Designing a minibinder against a halobacterial DUF5615 protein

The starting design is a 75-residue helical minibinder against a DUF5615 domain-containing protein from Halobacteria. Its second helix makes most of the contacts, lying across aromatic and acidic target residues, while its first helix touches one end of the site. All structures and binding effects described here are inferred by computation, not observed in experiments.

Target sequence: MRVLCDQMVKASYVATLESESSHTVARVRDVLEPTATDAAIAAYAAANDWAVLTADDDFFDETVPYGLCYYSDSDPPSPQILAEAINAIDAAYDDPAAVTEWVPDGWV

Starting design: SREEAIRIVEELVAEYERLADESLAEMRRLVREAKRKGASREEVHAIRRKYTRIRAPLIMIRAELAKLLEALRAQ

A model of the two together, with the target as the first chain:
Amino acid sequence: MRVLCDQMVKASYVATLESESSHTVARVRDVLEPTATDAAIAAYAAANDWAVLTADDDFFDETVPYGLCYYSDSDPPSPQILAEAINAIDAAYDDPAAVTEWVPDGWV
Amino acid sequence: SREEAIRIVEELVAEYERLADESLAEMRRLVREAKRKGASREEVHAIRRKYTRIRAPLIMIRAELAKLLEALRAQ
């Protein structure tokens, strides 16, 4: 799965996801300006078939043309549990734009 | 028969997809209502986590049924 990590996503999450051969991982700061708005990130994700990984509720929308994986920043999953959940989501979905999931709940 | 099995599995795929979509729509409705009433971030998170626990197994079952359907059609 193509996973676009929001600027607040820990390096440990990025590193663990990158170790999975089935995922393409990018950081927002490596593909967009440091001041990129949530709207710019969403537009980039939609245009490039990314599922966005974020703890930011403001990304959630009823109808979005890109995938979303949310996690709790106040009770964050371990990098291993996060990666297991992302693997399960990838296995269950053919279209990354259809993904709208809270990680890791129910996936692990 | 093979045709009957295909029809049954097609109906099951559609049913699990419908249940998953309904769960997502209900979660969105409850989150909007909670936010309108001034719910805390944690209260909104609790709603999202509850519905993901319901939705995730539905999606995973649908995916396995879709694989079965492909195998039946390929025979």

The binder's His45, Arg48, Arg49 and Thr52 gather around target Trp102, while its Ala56, Ile59 and Met60 meet target Trp107. Every mutation is made in the binder, and each design is compared with the parent sequence, meaning the best one so far.

What happens on changing methionine 27 to glutamine? The design is a better predicted binder and becomes the parent sequence. This first-helix position trades packing against target Phe60 for a hydrogen bond to target Glu62, which also gains a salt bridge from binder Arg48. A polar amide plausibly suits this acidic edge.

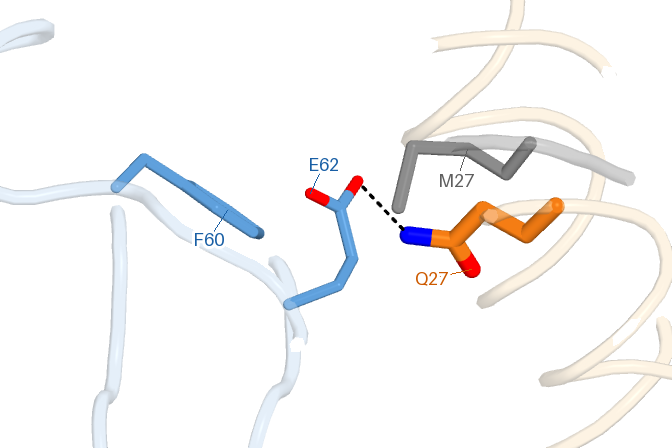
Methionine 27 to glutamine, with the old side chain gray, the new one orange, and target Phe60 and Glu62 blue. Here and below, any dashes link polar atoms that lie close in one sampled model; the text goes by what most predictions agree on, which may be fewer bonds.

What about histidine 45 to tyrosine, arginine 49 to isoleucine, isoleucine 59 to phenylalanine and methionine 60 to leucine together? They give a far poorer predicted binder that cannot be reliably placed on the target. The original residues touch target Trp102 or Trp107, so both patches change at once and no single cause stands out.

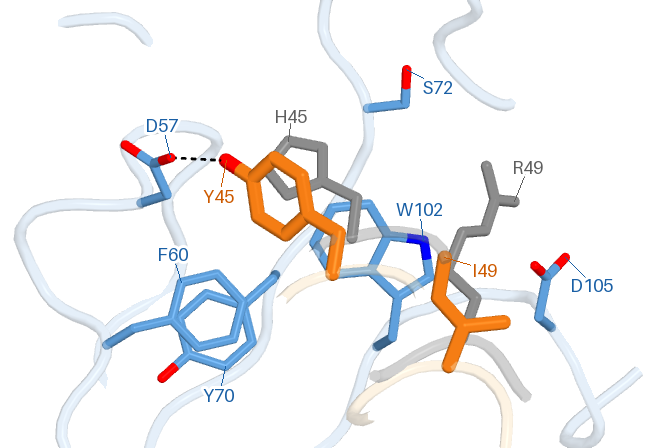
Histidine 45 to tyrosine and arginine 49 to isoleucine, near target Asp57, Tyr70, Trp102 and Asp105.

How does the binder fare with arginine 28 to asparagine, histidine 45 to phenylalanine, isoleucine 59 to arginine and methionine 60 to leucine? It is a much poorer predicted binder, of uncertain placement. Putting a charge where Ile59 rests against target Ala92, Tyr93 and Trp107 could be costly, though the other mutations may contribute.

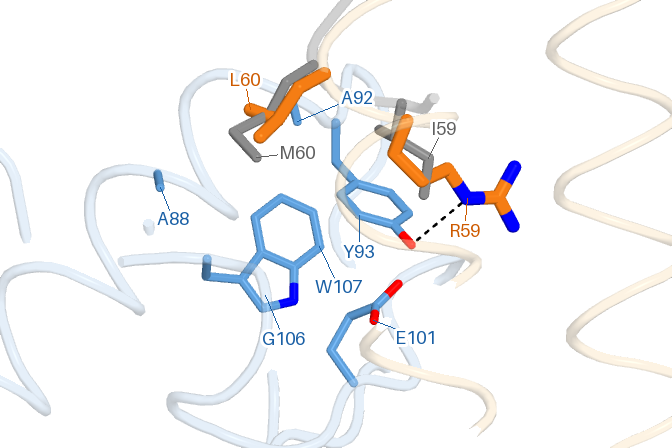
Isoleucine 59 to arginine and methionine 60 to leucine, near target Ala92, Tyr93 and Trp107.

What follows from valine 31 to leucine, arginine 55 to glutamate, alanine 56 to arginine and isoleucine 59 to leucine? A far poorer predicted binder results, with no dependable bound arrangement. Possible causes include reversing the charge that pairs with target Glu101 and crowding target Gly106 and Trp107, where the small Ala56 fits.

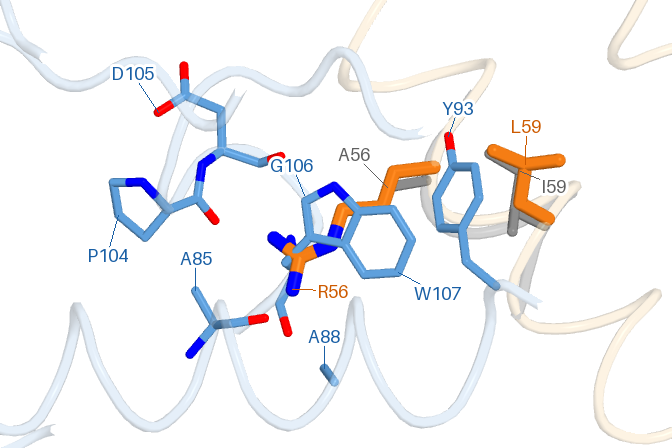
Alanine 56 to arginine and isoleucine 59 to leucine, overlaid on the parent's pose beside target Tyr93, Gly106 and Trp107.

What does methionine 60 to phenylalanine do alone? It makes a much poorer predicted binder. Methionine lies against target Trp107, whereas the ring finds no lasting partner, and several bonds to target Glu62 disappear. In these surroundings, a flexible chain may fit more easily than a rigid ring.

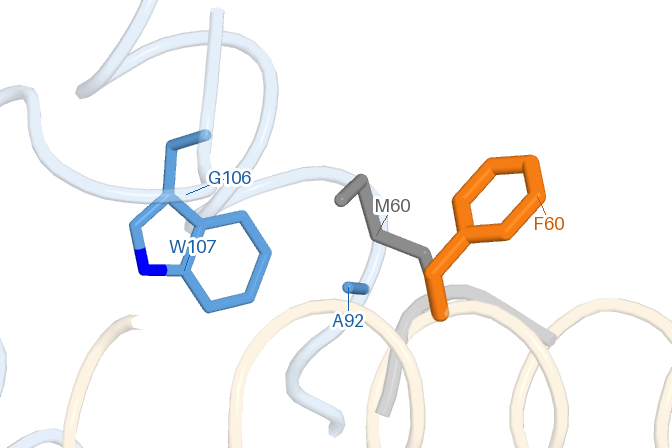
Methionine 60 to phenylalanine, near target Ala92, Gly106 and Trp107.

And histidine 45 to tyrosine by itself? This is a poorer predicted binder. Histidine hydrogen-bonds to target Asp57 and Tyr70, while tyrosine leans on target Asp57 and Trp102 and makes neither bond. Its hydroxyl probably cannot stand in for the nitrogens of the smaller ring.

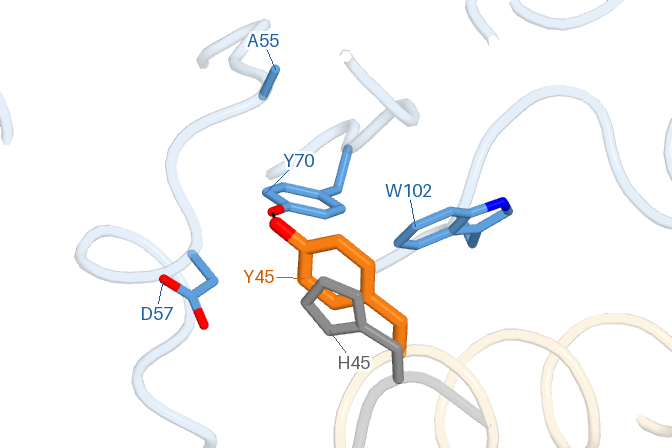
Histidine 45 to tyrosine, near target Asp57, Tyr70 and Trp102.

Where do valine 31 to asparagine, arginine 53 to glutamine and alanine 63 to isoleucine lead? They yield a far poorer predicted binder whose position is unresolved. Val31 only grazes the target, so likelier causes are removing the charge that pairs with target Asp105 and adding bulk against target Ala92.

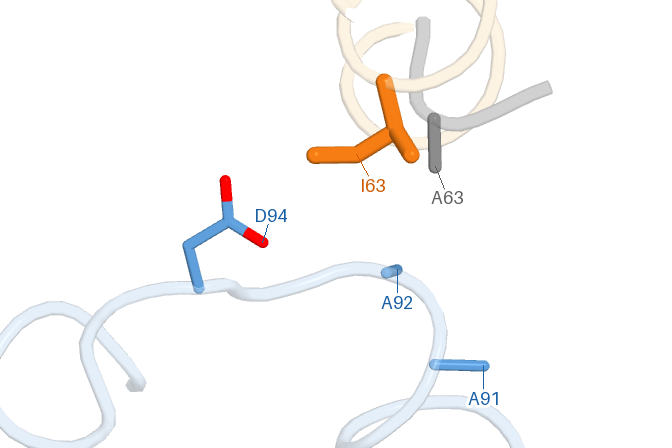
Alanine 63 to isoleucine, near target Ala91, Ala92 and Asp94.

What if the only mutation is arginine 49 to isoleucine? The result is a poorer predicted binder. Isoleucine touches target Trp102 and Asp105 but cannot keep the salt bridge to the latter. Charge seems to matter here, although contacts also shift along the first helix.

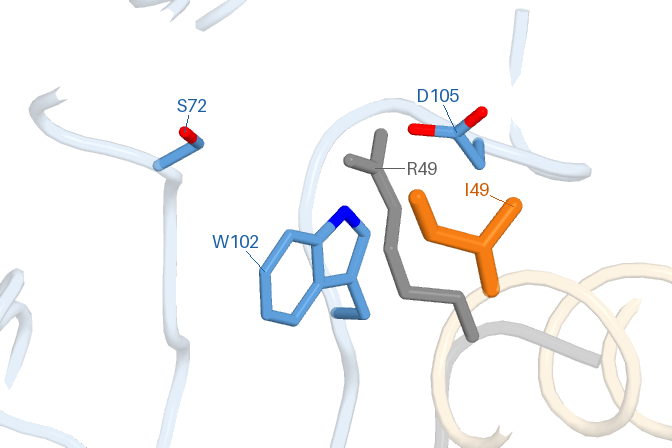
Arginine 49 to isoleucine, near target Ser72, Trp102 and Asp105.

How about lysine 67 to glutamate? The design is about as good a predicted binder as the parent sequence, which is kept. Neither side chain has a steady target partner this far along the second helix, which may be why the charge reversal is tolerated.

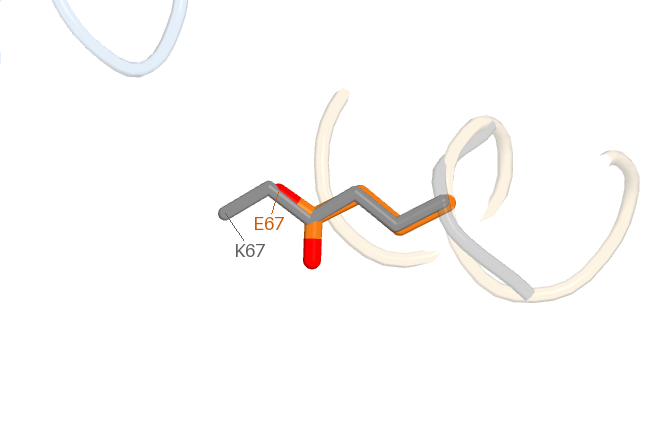
Lysine 67 to glutamate, with no target residue close enough to draw.

What comes of leucine 24 to phenylalanine, histidine 45 to arginine, arginine 48 to lysine and arginine 62 to asparagine? Together they make a poorer predicted binder. Arg45 and Lys48 both form salt bridges with target Asp57, but position 24 loosens from target Thr100, position 45 loses its bond to target Tyr70, and position 62 no longer pairs with target Asp94. The new salt bridges apparently do not repay these losses.

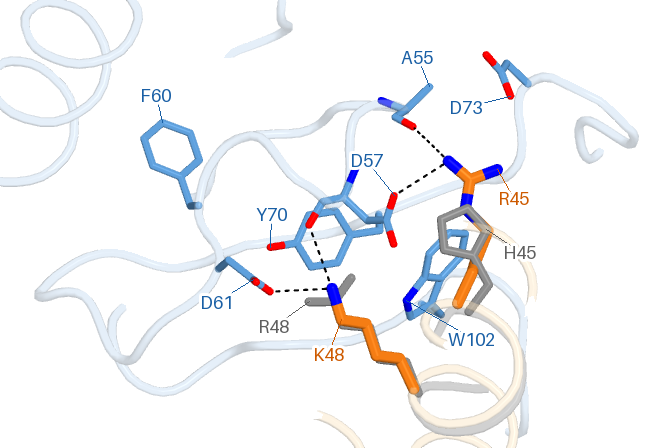
Histidine 45 to arginine and arginine 48 to lysine, near target Asp57, Asp61, Tyr70 and Asp73.

What is the effect of histidine 45 to phenylalanine alone? It produces a far poorer predicted binder. The ring still lies against target Tyr70 and Trp102 but cannot hydrogen-bond, and binder Arg62 loses its salt bridge to target Asp94. As with tyrosine, aromatic packing seems insufficient here.

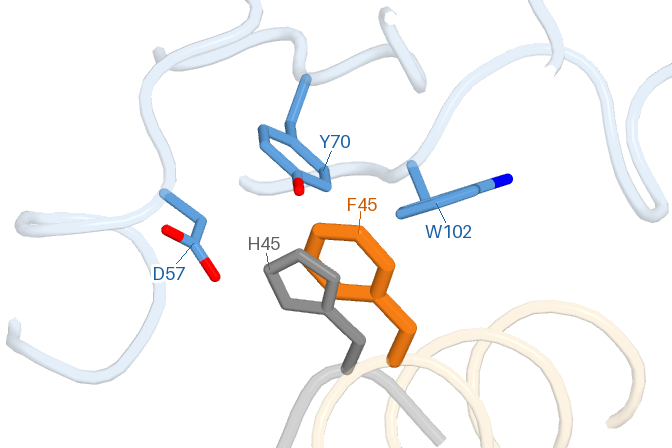
Histidine 45 to phenylalanine, near target Asp57, Tyr70 and Trp102.

How do aspartate 21 to serine, valine 31 to alanine and alanine 71 to arginine combine? They give a better predicted binder, and all three join Gln27 in the parent sequence. Positions 21 and 71 make no steady target contact, and Ala31 only brushes target Asp61, but binder Arg28 and Arg32 gain hydrogen bonds to target Thr63 and the Asp61 backbone, respectively, as Gln27 loses its own. The smaller residue may let the helix resettle, or a more positive binder may suit this acidic target.

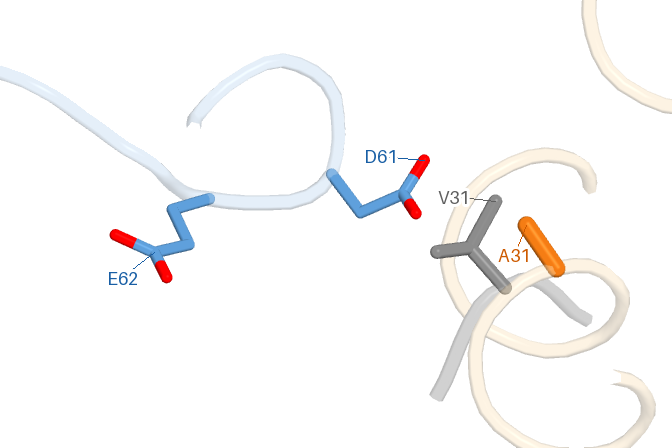
Valine 31 to alanine, near target Asp61 and Glu62.

What about methionine 60 to tyrosine? This design is a much poorer predicted binder. Both residues rest against target Trp107, and binder Leu24 even regains contact with target Thr100, so the contacts do not explain the drop.

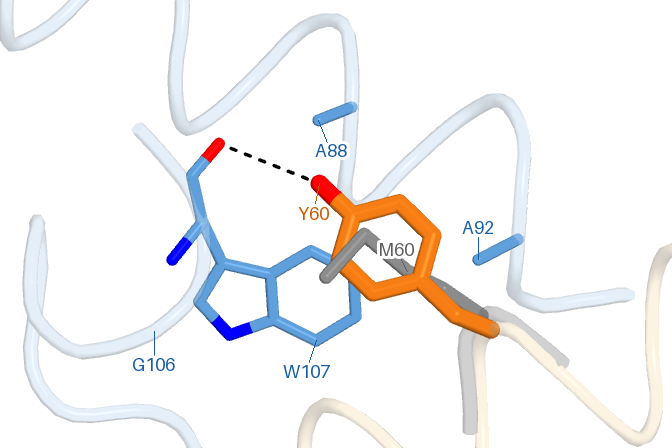
Methionine 60 to tyrosine, near target Ala88, Ala92 and Trp107.

How does arginine 48 to asparagine turn out? A far poorer predicted binder emerges. Asparagine preserves the packing against target Phe60 and Trp102 but gives up the salt bridges that arginine now makes with target Asp57 and Asp61. That suggests a need for reach and positive charge.

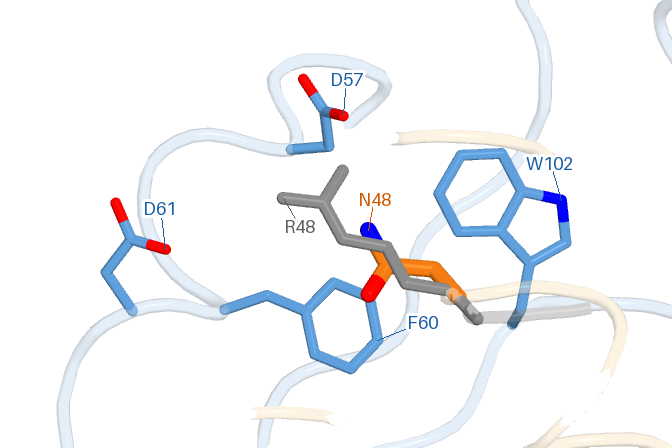
Arginine 48 to asparagine, near target Asp57, Phe60, Asp61 and Trp102.

What happens with arginine 41 to phenylalanine, arginine 49 to tyrosine and alanine 63 to leucine? The design is a far poorer predicted binder, with no trustworthy placement. It removes the charges that pair with target Asp57 and Asp105 and enlarges the residue facing target Ala92, any of which could be responsible.

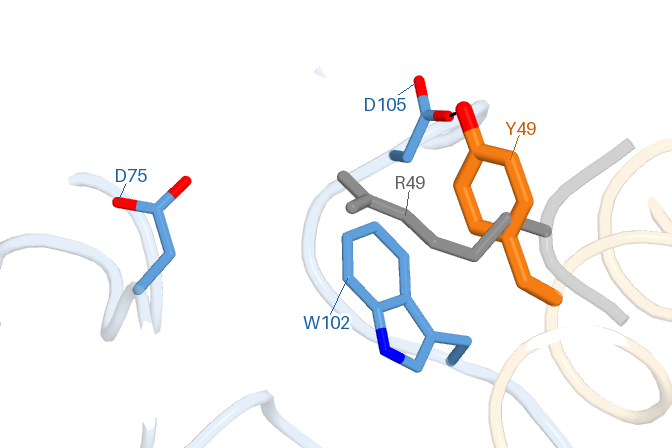
Arginine 49 to tyrosine, near target Asp75, Trp102 and Asp105.

And arginine 28 to asparagine, isoleucine 59 to methionine, methionine 60 to phenylalanine and glutamate 64 to proline? This is a better predicted binder, and all four enter the parent sequence. Met59 keeps the contacts with target Ala92, Tyr93 and Trp107, while binder Phe60 reaches target Ala88 as well as Trp107. Asn28 gives up arginine's contacts, and position 64 still has no steady partner. Since the same phenylalanine fares badly alone in an earlier parent, context appears to matter. Flexible Met59 or a proline-induced bend might make room for the ring, but neither is tested separately.

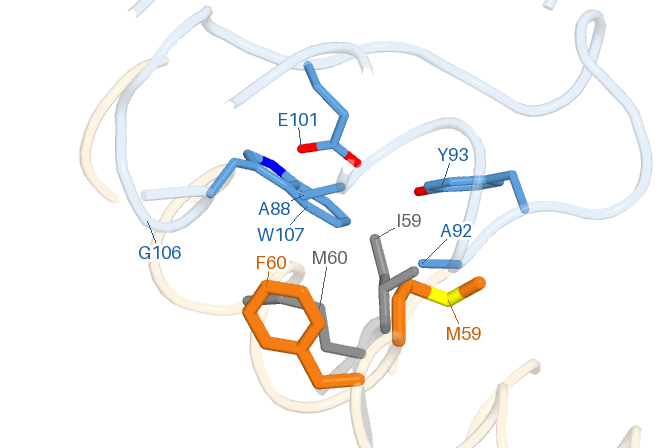
Isoleucine 59 to methionine and methionine 60 to phenylalanine, near target Ala88, Ala92, Tyr93 and Trp107.

What results from glutamine 27 to phenylalanine, lysine 35 to tyrosine, phenylalanine 60 to tryptophan and arginine 62 to lysine? They make a much poorer predicted binder that cannot be positioned with confidence. Tyrosine cannot replace the salt bridge from Lys35 to target Asp61, and tryptophan may crowd target Ala88 and Trp107, but the four effects cannot be separated.

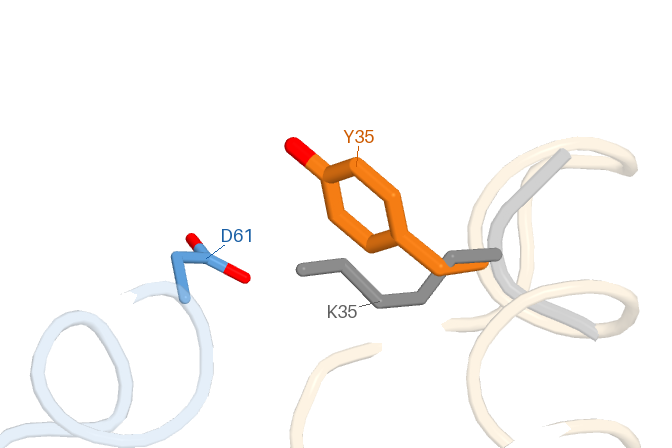
Lysine 35 to tyrosine, overlaid on the parent's pose beside target Asp61.

What does threonine 52 to asparagine do? It leaves a far poorer predicted binder. Both residues hydrogen-bond to the backbone of target Trp102, but asparagine trades a bond to target Glu101 for one to the backbone of target Asp105. Binder Arg49 and Met59 also lose some packing, so threonine's compact shape may seat the helix better.

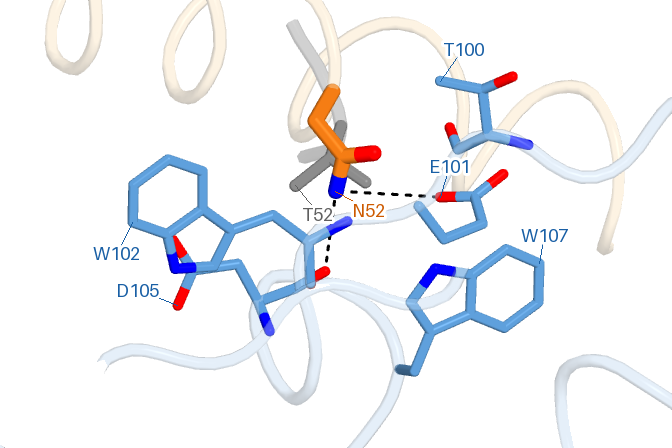
Threonine 52 to asparagine, near target Glu101, Trp102 and Asp105.

The best design overall carries Ser21, Gln27, Asn28, Ala31, Met59, Phe60, Pro64 and Arg71. It is a far better predicted binder than the starting design, and its interface is modelled with confidence.

Final design: SREEAIRIVEELVAEYERLASESLAEQNRLAREAKRKGASREEVHAIRRKYTRIRAPLMFIRAPLAKLLERLRAQ

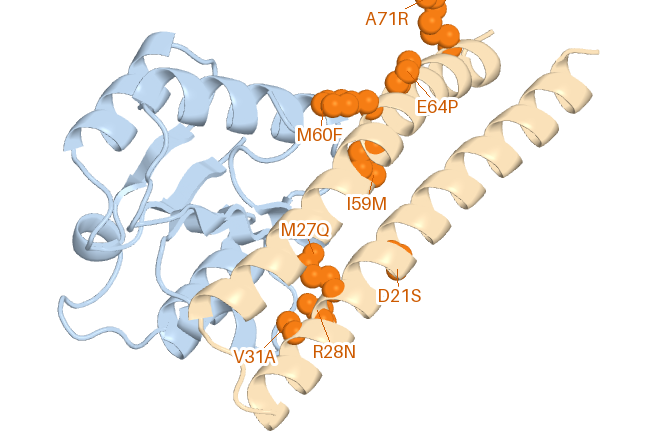
The final complex, with the target pale blue, the binder pale orange and the mutated side chains as orange spheres.

The predictions favor a helix that covers target Trp102 and Trp107 and offers positive charges to the surrounding acids. Near Trp102, single mutations support a hydrogen-bonding histidine at binder position 45, long, charged arginines at 48 and 49, and a compact threonine at 52. Binder Lys35, Arg41, Arg53, Arg55 and Arg62 add salt bridges, though none is tested alone. Around target Trp107 and Ala92, the favored binder surface is nonpolar, with small alanines at 56 and 63 and, in the final combination, methionine at 59 and phenylalanine at 60.

The predictions argue against tyrosine or phenylalanine at 45, neutral replacements at 48 or 49, asparagine at 52, and an aromatic ring introduced alone at 60. Bulky residues at 56 and 63 also look unfavorable, although that evidence comes only from designs with several mutations.